The target was a TnsA endonuclease N-terminal domain-containing protein from a Gammaproteobacteria bacterium: MASKFHQSFFHPNNPKKYVGKGSIKMRSSWETTFAMFCDNDPNVLEWASESIRIPYFNPLTRKKTTYVPDFLVRYKDARGKEVVELVEIKPYKQSVFEGRQNQKQKEVVAVNHAKWKAAQMFCKAKGIQFRVVTEKELYRK

The starting design was a 91-residue helical minibinder: MELREFIEDFNNDFRKFEKGGDKGKSAILAIYFAAFLDASDEEADELIRKAIKEIGSREELKKAVKAFLKLYGEDNEELRKYLKRIEELEQ

Co-folded model of the target and the binder:
């Protein structure tokens, strides 16, 4: 049940890397894990949580609306090149269509895909990357 | 670029989106093109009609799509399909 997770405030060890405004609210343990990575990794130069708004068309309501992706990160990649990346944290099951999904599960995926297609378009126009990160990328094994 | 400056620039563009103008038209294009990519054949023409109405005209939408083709590369099949469907749509 989505309302069972604890919302908490994140207190960075390296607050100068954080460039968002106000307190840093975490809505899941996965977002906390990603925030800890941003705070601690020396290749992450700057990061912000919930800092920009993306307009998109919701295919269920058939209305223009907005959403706020989870993170914006400036980091050095493996080749030393600086990258700015807009990041959405999402469970893998909510990011792909599967044959055993009921109608409500399919609707969640459809709305996510609409959000992410719009985010890809806006990120391309701004010359930045967009990435959906699942539990498969969050945990290093 | 400092990320704070990027955030402010992006959010300023969002405010201009609400007031129209060139950045508003680009945002409308991006929204409806993204929706078109996931649309069924039955929904595609309705989405294009909505885009035309909001951007102002078929000609303005076509102009915006052609500009995007240069940005995404001229061999982007999805943008070509979108442009072709806009041209073939009966009003």
């Amino acid at each position: 049940m989505a309302s069972k997770f604890h919302q908490s405030f994140f207190h960075p060890n390296n607050p100068k890397k954080y460039v968002g405004k106000g307190s840093i609210k975490m809505r899941s343990s996965w977002e906390t894990t990603f925030a800890m990575f941003c705070d601690n990794d020396p290749n992450v130069l700057e990061w912000a949580s919930e800092s920009i708004r993306i307009p998109y068309f919701n295919p269920l309501t058939r209305k223009k609306t907005t959403y706020v992706p989870d993170f914006l990160v400036r980091y050095k990649d493996a080749r030393g090149k600086e990258v700015v990346e807009l990041v959405e944290i999402k469970p893998y099951k909510q990011s792909v269509f599967e044959g055993r999904q009921n109608q409500k599960q399919k609707e969640v995926v459809a709305v996510n895909h609409a959000k992410w297609k719009a985010a890809q378009m806006f990120c391309k126009a701004k010359g930045i990357q967009f990435r959906v990160v699942t539990e498969k990328e969050l945990y290093r094994k | 670029m400092e990320l704070r400056e990027f955030i402010e620039d992006f959010n300023n563009d969002f405010r201009k989106f609400e007031k129209g103008g060139d950045k508003g038209k680009s945002a409308i294009l991006a929204i409806y093109f993204a929706a078109f990519l996931d649309a069924s054949d039955e929904e595609a023409d309705e989405l294009i009609r909505k885009a035309i109405k909001e951007i102002g005209s078929r000609e303005e939408l076509k102009k915006a799509v052609k500009a995007f083709l240069k940005l995404y590369g001229e061999d982007n099949e999805e943008l070509r399909k979108y442009l072709k469907r806009i041209e073939e749509l009966e009003q």

Let's begin with the site. The binder's first helix lay along a mostly strand-built surface, including the target's V19, E46, I52 and L72, and reached P55. Its second helix met the target's F57 and K64, along with a helix carrying K117, M121, F122 and K126. Every structure and binding outcome we will see was computed, and none was measured.

## Candidate 1

Variant L3Y+A34W+L71V was predicted to bind far worse than the start. The binder's L3 had nestled among the target's V19, W47, L72 and V84, while A34 had faced the target's K117 and A118. Larger rings may have crowded both places, but there was no reliable pose to check.

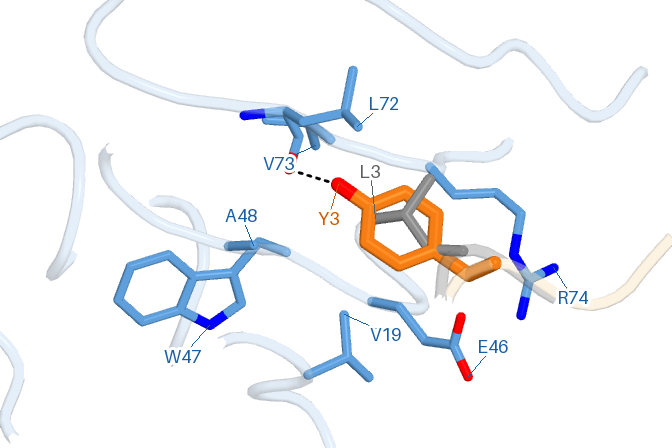
L3Y beside the target's V19, E46, W47 and L72, with the old side chain gray, the new one orange and target residues blue. Here and below, any dashes link polar atoms that lie close in one sampled model; the text counts only contacts that most of the models share.

## Candidate 2

For L3H+A34H+L71F, the predicted binding outlook was strongly negative, again with no dependable pose. Histidine is more polar than leucine and may have suited the greasy patch around binder position 3 poorly, though the same three positions had again changed together.

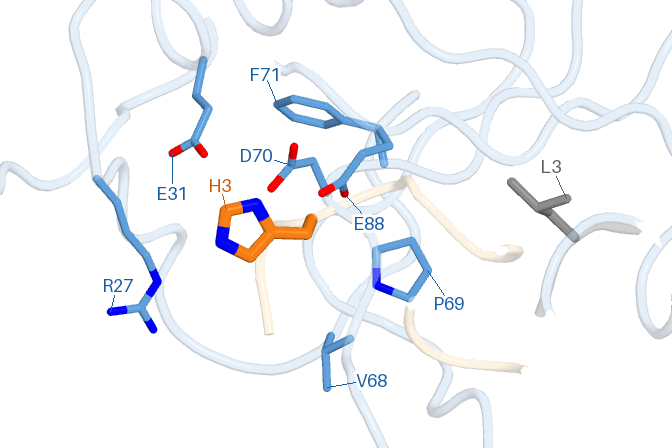
L3H, with the variant laid onto the earlier pose, near the target's R27, E31, D70 and F71.

## Candidate 3

Set against the start, F10L+F14L+Y32V was judged far worse in predicted binding and found no convincing placement. It removed the binder's rings from the target's I52 and F122 (F10), R53 and P55 (F14), and F57 (Y32). Losing so much packing at once was plausibly too costly.

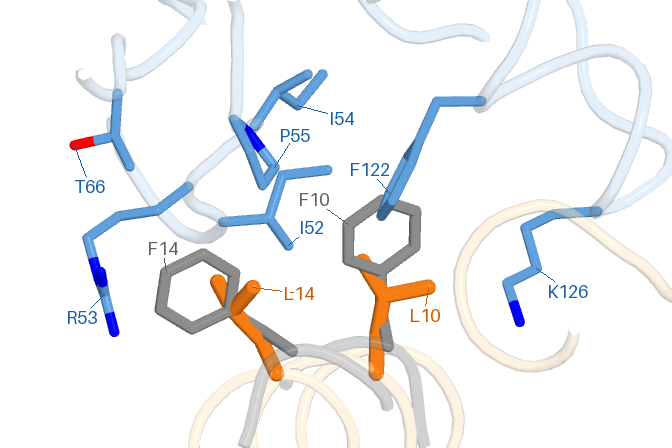
F10L and F14L beside the target's I52, R53, P55 and F122.

## Candidate 4

What S26N+L37D+D38G produced was much tighter predicted binding, and it became the best design so far. The binder's S26 had made no lasting contact, whereas N26 rested against the target's K63 and hydrogen-bonded to the backbone of K64. L37 had simply leaned on the target's K117; D37 added a salt bridge. G38 gave up the old aspartate's contact with that lysine.

Notice that the pose shifted too. The binder's D9 and D13 lost their salt bridges to the target's K126, and its E18 gained one to R53. Binder residues L29, F33 and F36 now lay against the target, and L71 reached P55. The new polar pairings may have favored this arrangement, but no single replacement could be credited.

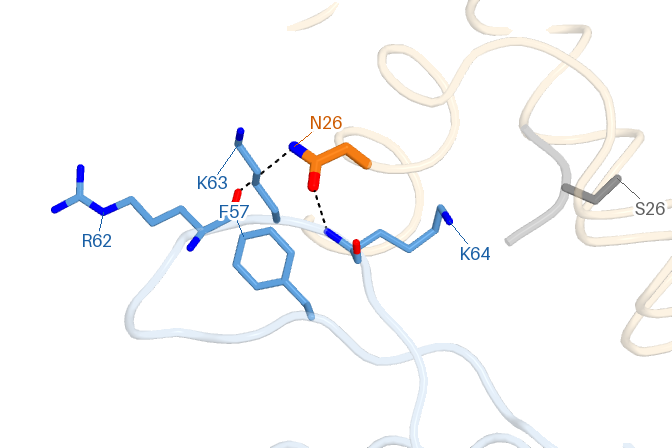
S26N, with the old binder laid onto the new pose, near the target's F57, R62, K63 and K64.

## Candidate 5

In the prediction, L3F+F6Y+I7W behaved as a severely compromised binder, with no trustworthy pose. The binder's L3, F6 and I7 had all converged on the target's L72. Enlarging them together may have overfilled that surface.

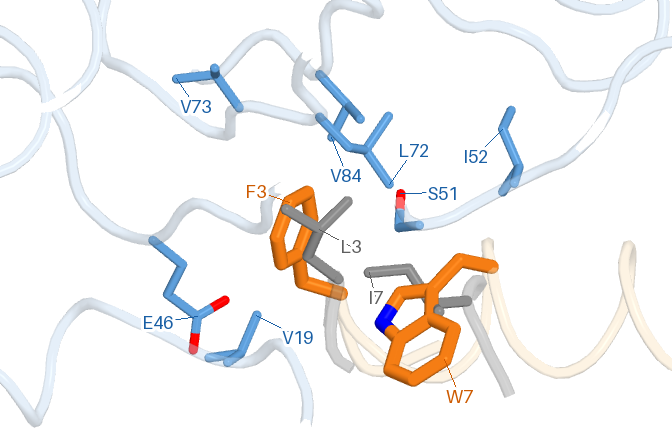
L3F and I7W beside the target's V19, S51, I52 and L72.

## Candidate 6

The computed outlook for N26S+L29V+F36V was negative relative to the best design so far. Back at serine, binder position 26 lost its hydrogen bond and only grazed the target's K64. The binder's V29 no longer reached the target's P55, and V36 no longer reached Q120. Shorter side chains seemed to loosen the second helix's hold.

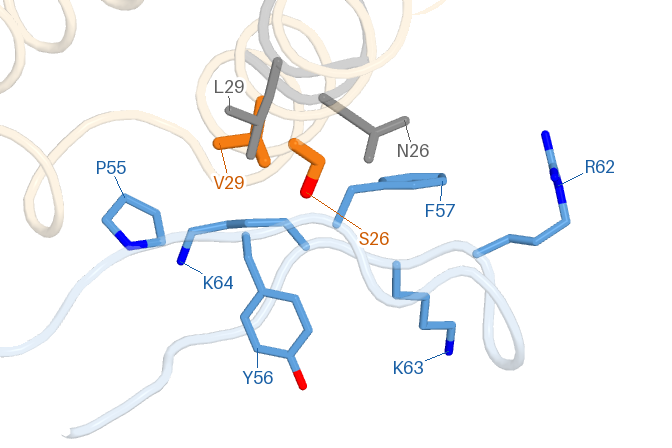
L29V and N26S beside the target's P55, Y56, F57, K63 and K64.

## Candidate 7

R4M+F14H+L71K was judged far worse in predicted binding than the best design so far, and its placement was uncertain. The binder's R4 had touched the target's V19, and both F14 and L71 had covered the target's P55. Polar and charged side chains were probably poorer partners for that proline ring.

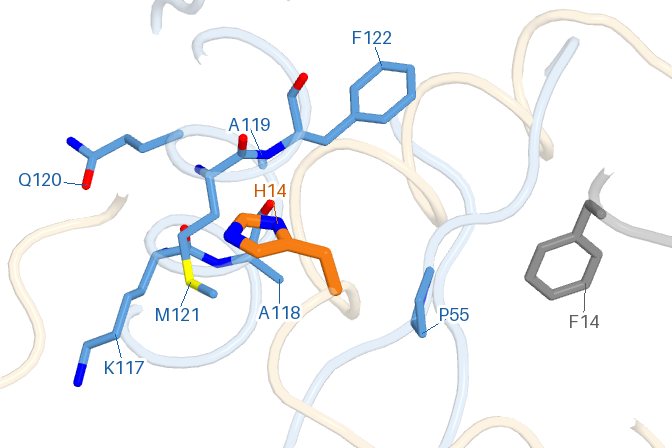
F14H, with the variant laid onto the earlier pose, near the target's P55, K117, M121 and F122.

## Candidate 8

L3K+N26D+D37E produced much weaker predicted binding and no credible pose. Lysine brought charge to the nonpolar seat of the binder's L3. D26 lacked the amide hydrogens asparagine could offer the backbone of the target's K64, and E37 lengthened the acid paired with the target's K117. Any of these could have mattered.

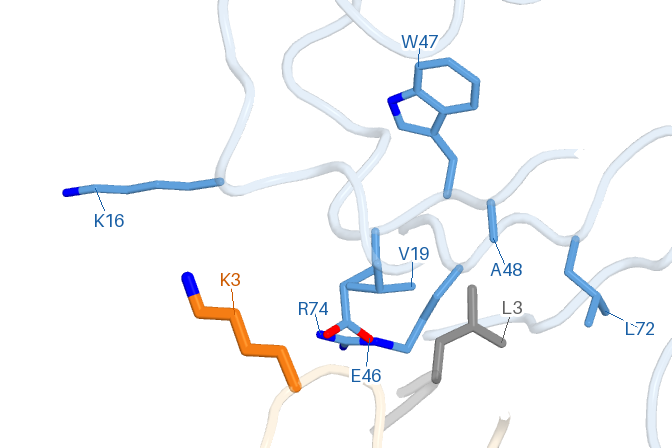
L3K, with the variant laid onto the earlier pose, near the target's V19, E46, W47 and L72.

## Candidate 9

Variant F10L+N26L+F36I was modelled as a weaker binder than the best design so far. The binder's L10 kept most of the phenylalanine's partners but lost the target's I54. L26 touched the target's F57, K63 and K64 without the hydrogen bond, and I36 held only M121, letting go of K117 and Q120. As in candidate 6, losing N26 and F36 together accompanied a decline.

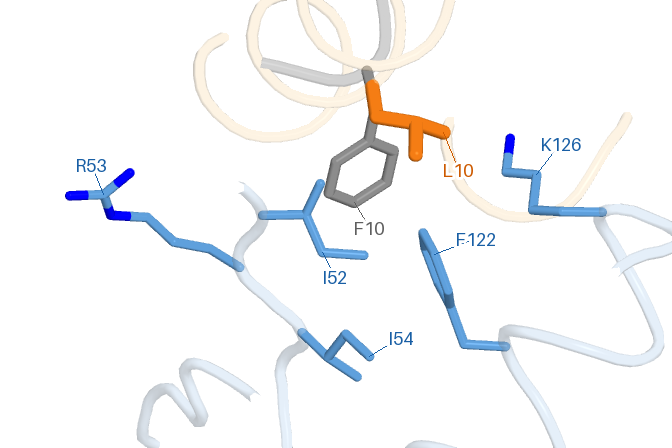
F10L beside the target's I52, R53, I54, F122 and K126.

## Candidate 10

For K25R+F36I+F68H, the expected outlook was sharply negative, and no pose was convincing. The binder's K25 had rested on the target's K64, and F68 had only brushed P55. Isoleucine again removed the ring spanning the target's K117, Q120 and M121, but those contacts did not explain the larger drop.

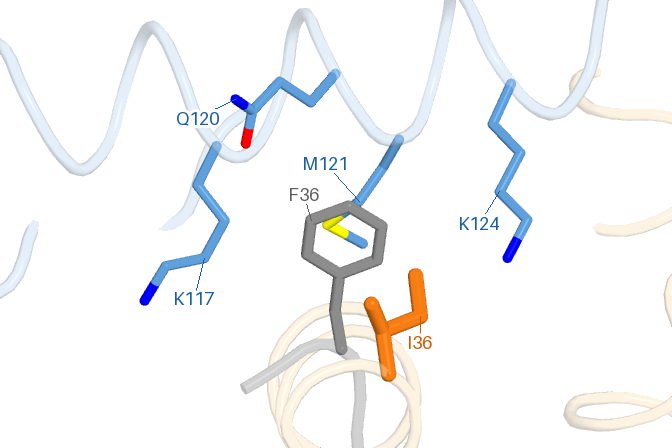
F36I, with the variant laid onto the earlier pose, near the target's K117, Q120, M121 and K124.

## Candidate 11

Compared with the best design so far, I7N+E18Q+L71P came out far worse in predicted binding, without a settled pose. The binder's I7 had covered the target's I52 and L72, an unpromising place for an amide. Q18 could not keep the salt bridge to the target's R53. Proline may have distorted the fourth helix where L71's backbone had bonded to the target's K126.

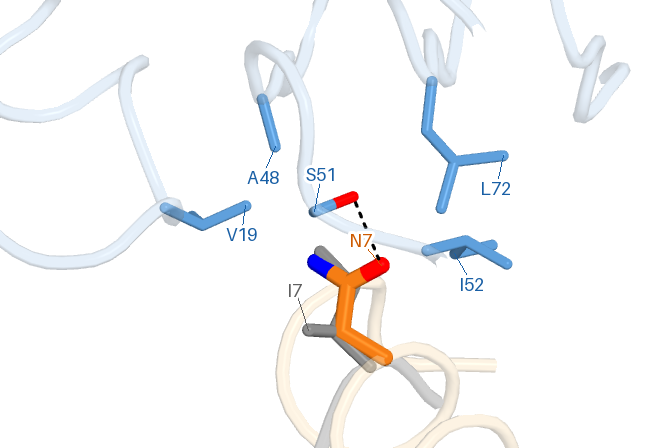
I7N beside the target's V19, S51, I52 and L72.

## Candidate 12

What F6Y+I7L+D37P gave was far weaker predicted binding, in a shifted pose. Binder position 6 left the target's L72, F122 and K126 for V84 and I128. Position 7 traded the target's I52 for V19 and A48. P37 lost the salt bridge and scarcely met the target's K117. Both helices seemed to have been unseated.

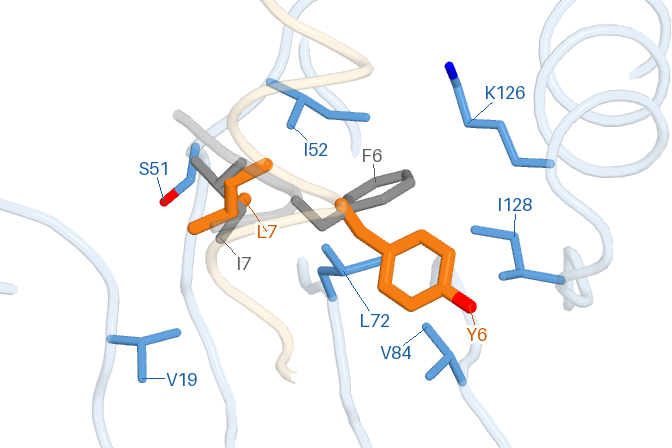
I7L and F6Y beside the target's V19, I52, L72, V84 and I128.

## Candidate 13

M1D+F14Y+L71F behaved, computationally, as a much poorer binder. Yet the binder's Y14 gained a hydrogen bond to the target's T66, and F71 added contact with F122. Meanwhile, binder position 1 left the target's R74 and V84 and bonded through its backbone to E46, placing acid beside acid. The binder's E2 paired with the target's R74 but also neared E82. Repulsion may have contributed, as may the packing lost by the binder's F10 and F36.

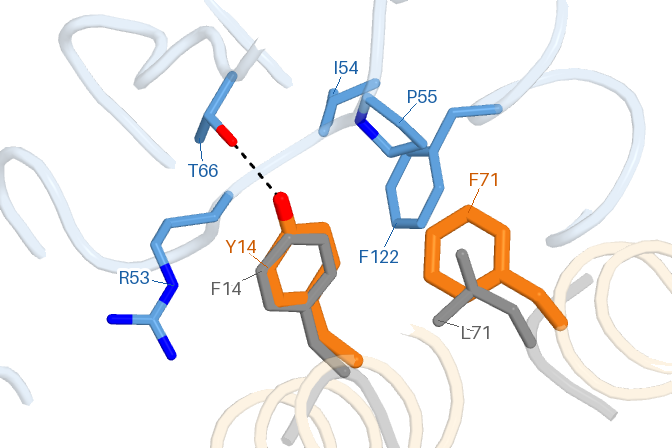
F14Y and L71F beside the target's R53, P55, T66 and F122.

## Candidate 14

The predicted outlook for M1A+L3H+F33V was very poor, with no reliable pose. Alanine removed the binder side chain touching the target's V84, and valine shortened the one spanning Y56, F57 and M121. Histidine again displaced the binder's L3 from its largely nonpolar patch, a recurring suspect but never changed alone.

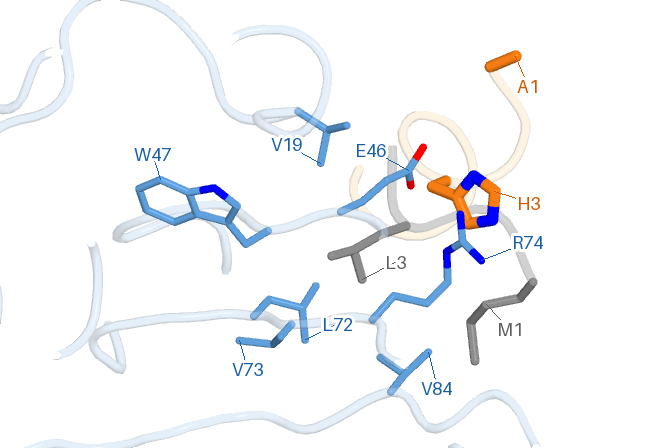
L3H and M1A beside the target's V19, E46, L72, R74 and V84.

## Candidate 15

M1N+F10N+F33L was judged better in predicted binding and became the best design so far. The binder's N1 exchanged methionine's contacts with the target's R74 and V84 for a hydrogen bond to E46, without the charge aspartate had brought. N10 stayed on the target's I52, gave up I54, F122 and K126, and hydrogen-bonded to the backbone of R53. The binder's F6 now reached I52 too.

L33 kept only the target's K117 from phenylalanine's broad footprint, and the binder's E18 lost its salt bridge to the target's R53. So well-placed hydrogen bonds may have outweighed the lost contacts, although the individual contributions remained unknown.

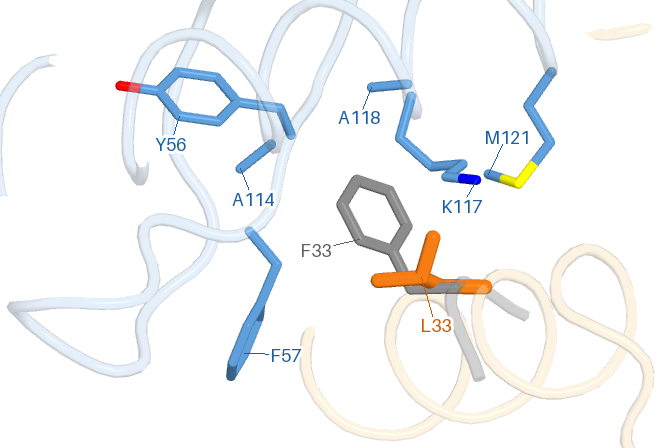
F33L beside the target's Y56, F57, K117, A118 and M121.

## Candidate 16

R4H+E18Q+L71Q produced far weaker predicted binding than that new design, with no secure pose. The binder's R4 had touched the target's V19, and E18 had only skimmed T66. L71 had lain on the target's P55, so a polar replacement there was a plausible, unproven cause.

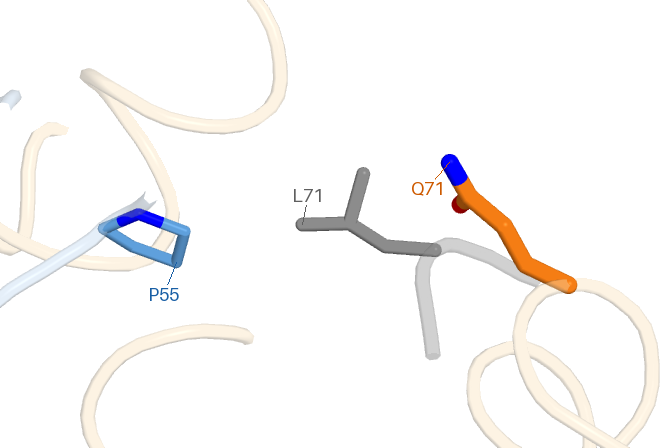
L71Q, with the variant laid onto the earlier pose, near the target's P55.

## What the predictions favored

The best design overall was candidate 15, which carried S26N+L37D+D38G and M1N+F10N+F33L. It had a confidently modelled interface and was predicted to bind far better than the start: NELREFIEDNNNDFRKFEKGGDKGKNAILAIYLAAFDGASDEEADELIRKAIKEIGSREELKKAVKAFLKLYGEDNEELRKYLKRIEELEQ

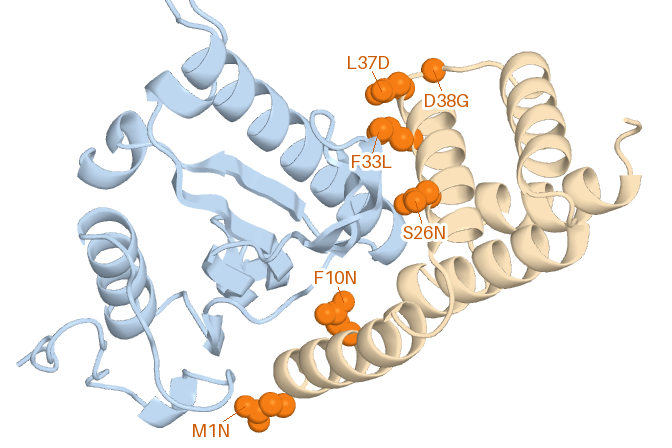
The final complex, with the target pale blue, the binder pale orange and side chains that differ from the start as orange spheres.

So what did this target want? Since replacements always came in groups, our answers are inferences. The predictions favored a nonpolar core on the binder's first helix, with L3, F6 and I7 gathered around the target's L72. They favored covering the target's P55 with the binder's F14, L29 and L71, and keeping the ring of F36 across the target's K117, Q120 and M121.

Around that packing, they favored precise polar partners: asparagine at binder position 1 for the target's E46, asparagines at 10 and 26 for the backbones of R53 and K64, and aspartate at 37 for K117. Large rings at binder positions 10 and 33 were dispensable in the final combination.

The predictions argued against bulky or polar replacements at binder positions 3 and 7, shorter side chains at 29 and 36, an acid at 1, proline at 37, and polar residues or proline at 71. Extra contacts alone did not ensure better predicted binding; the favored designs kept their central nonpolar packing while adding hydrogen bonds and salt bridges around it.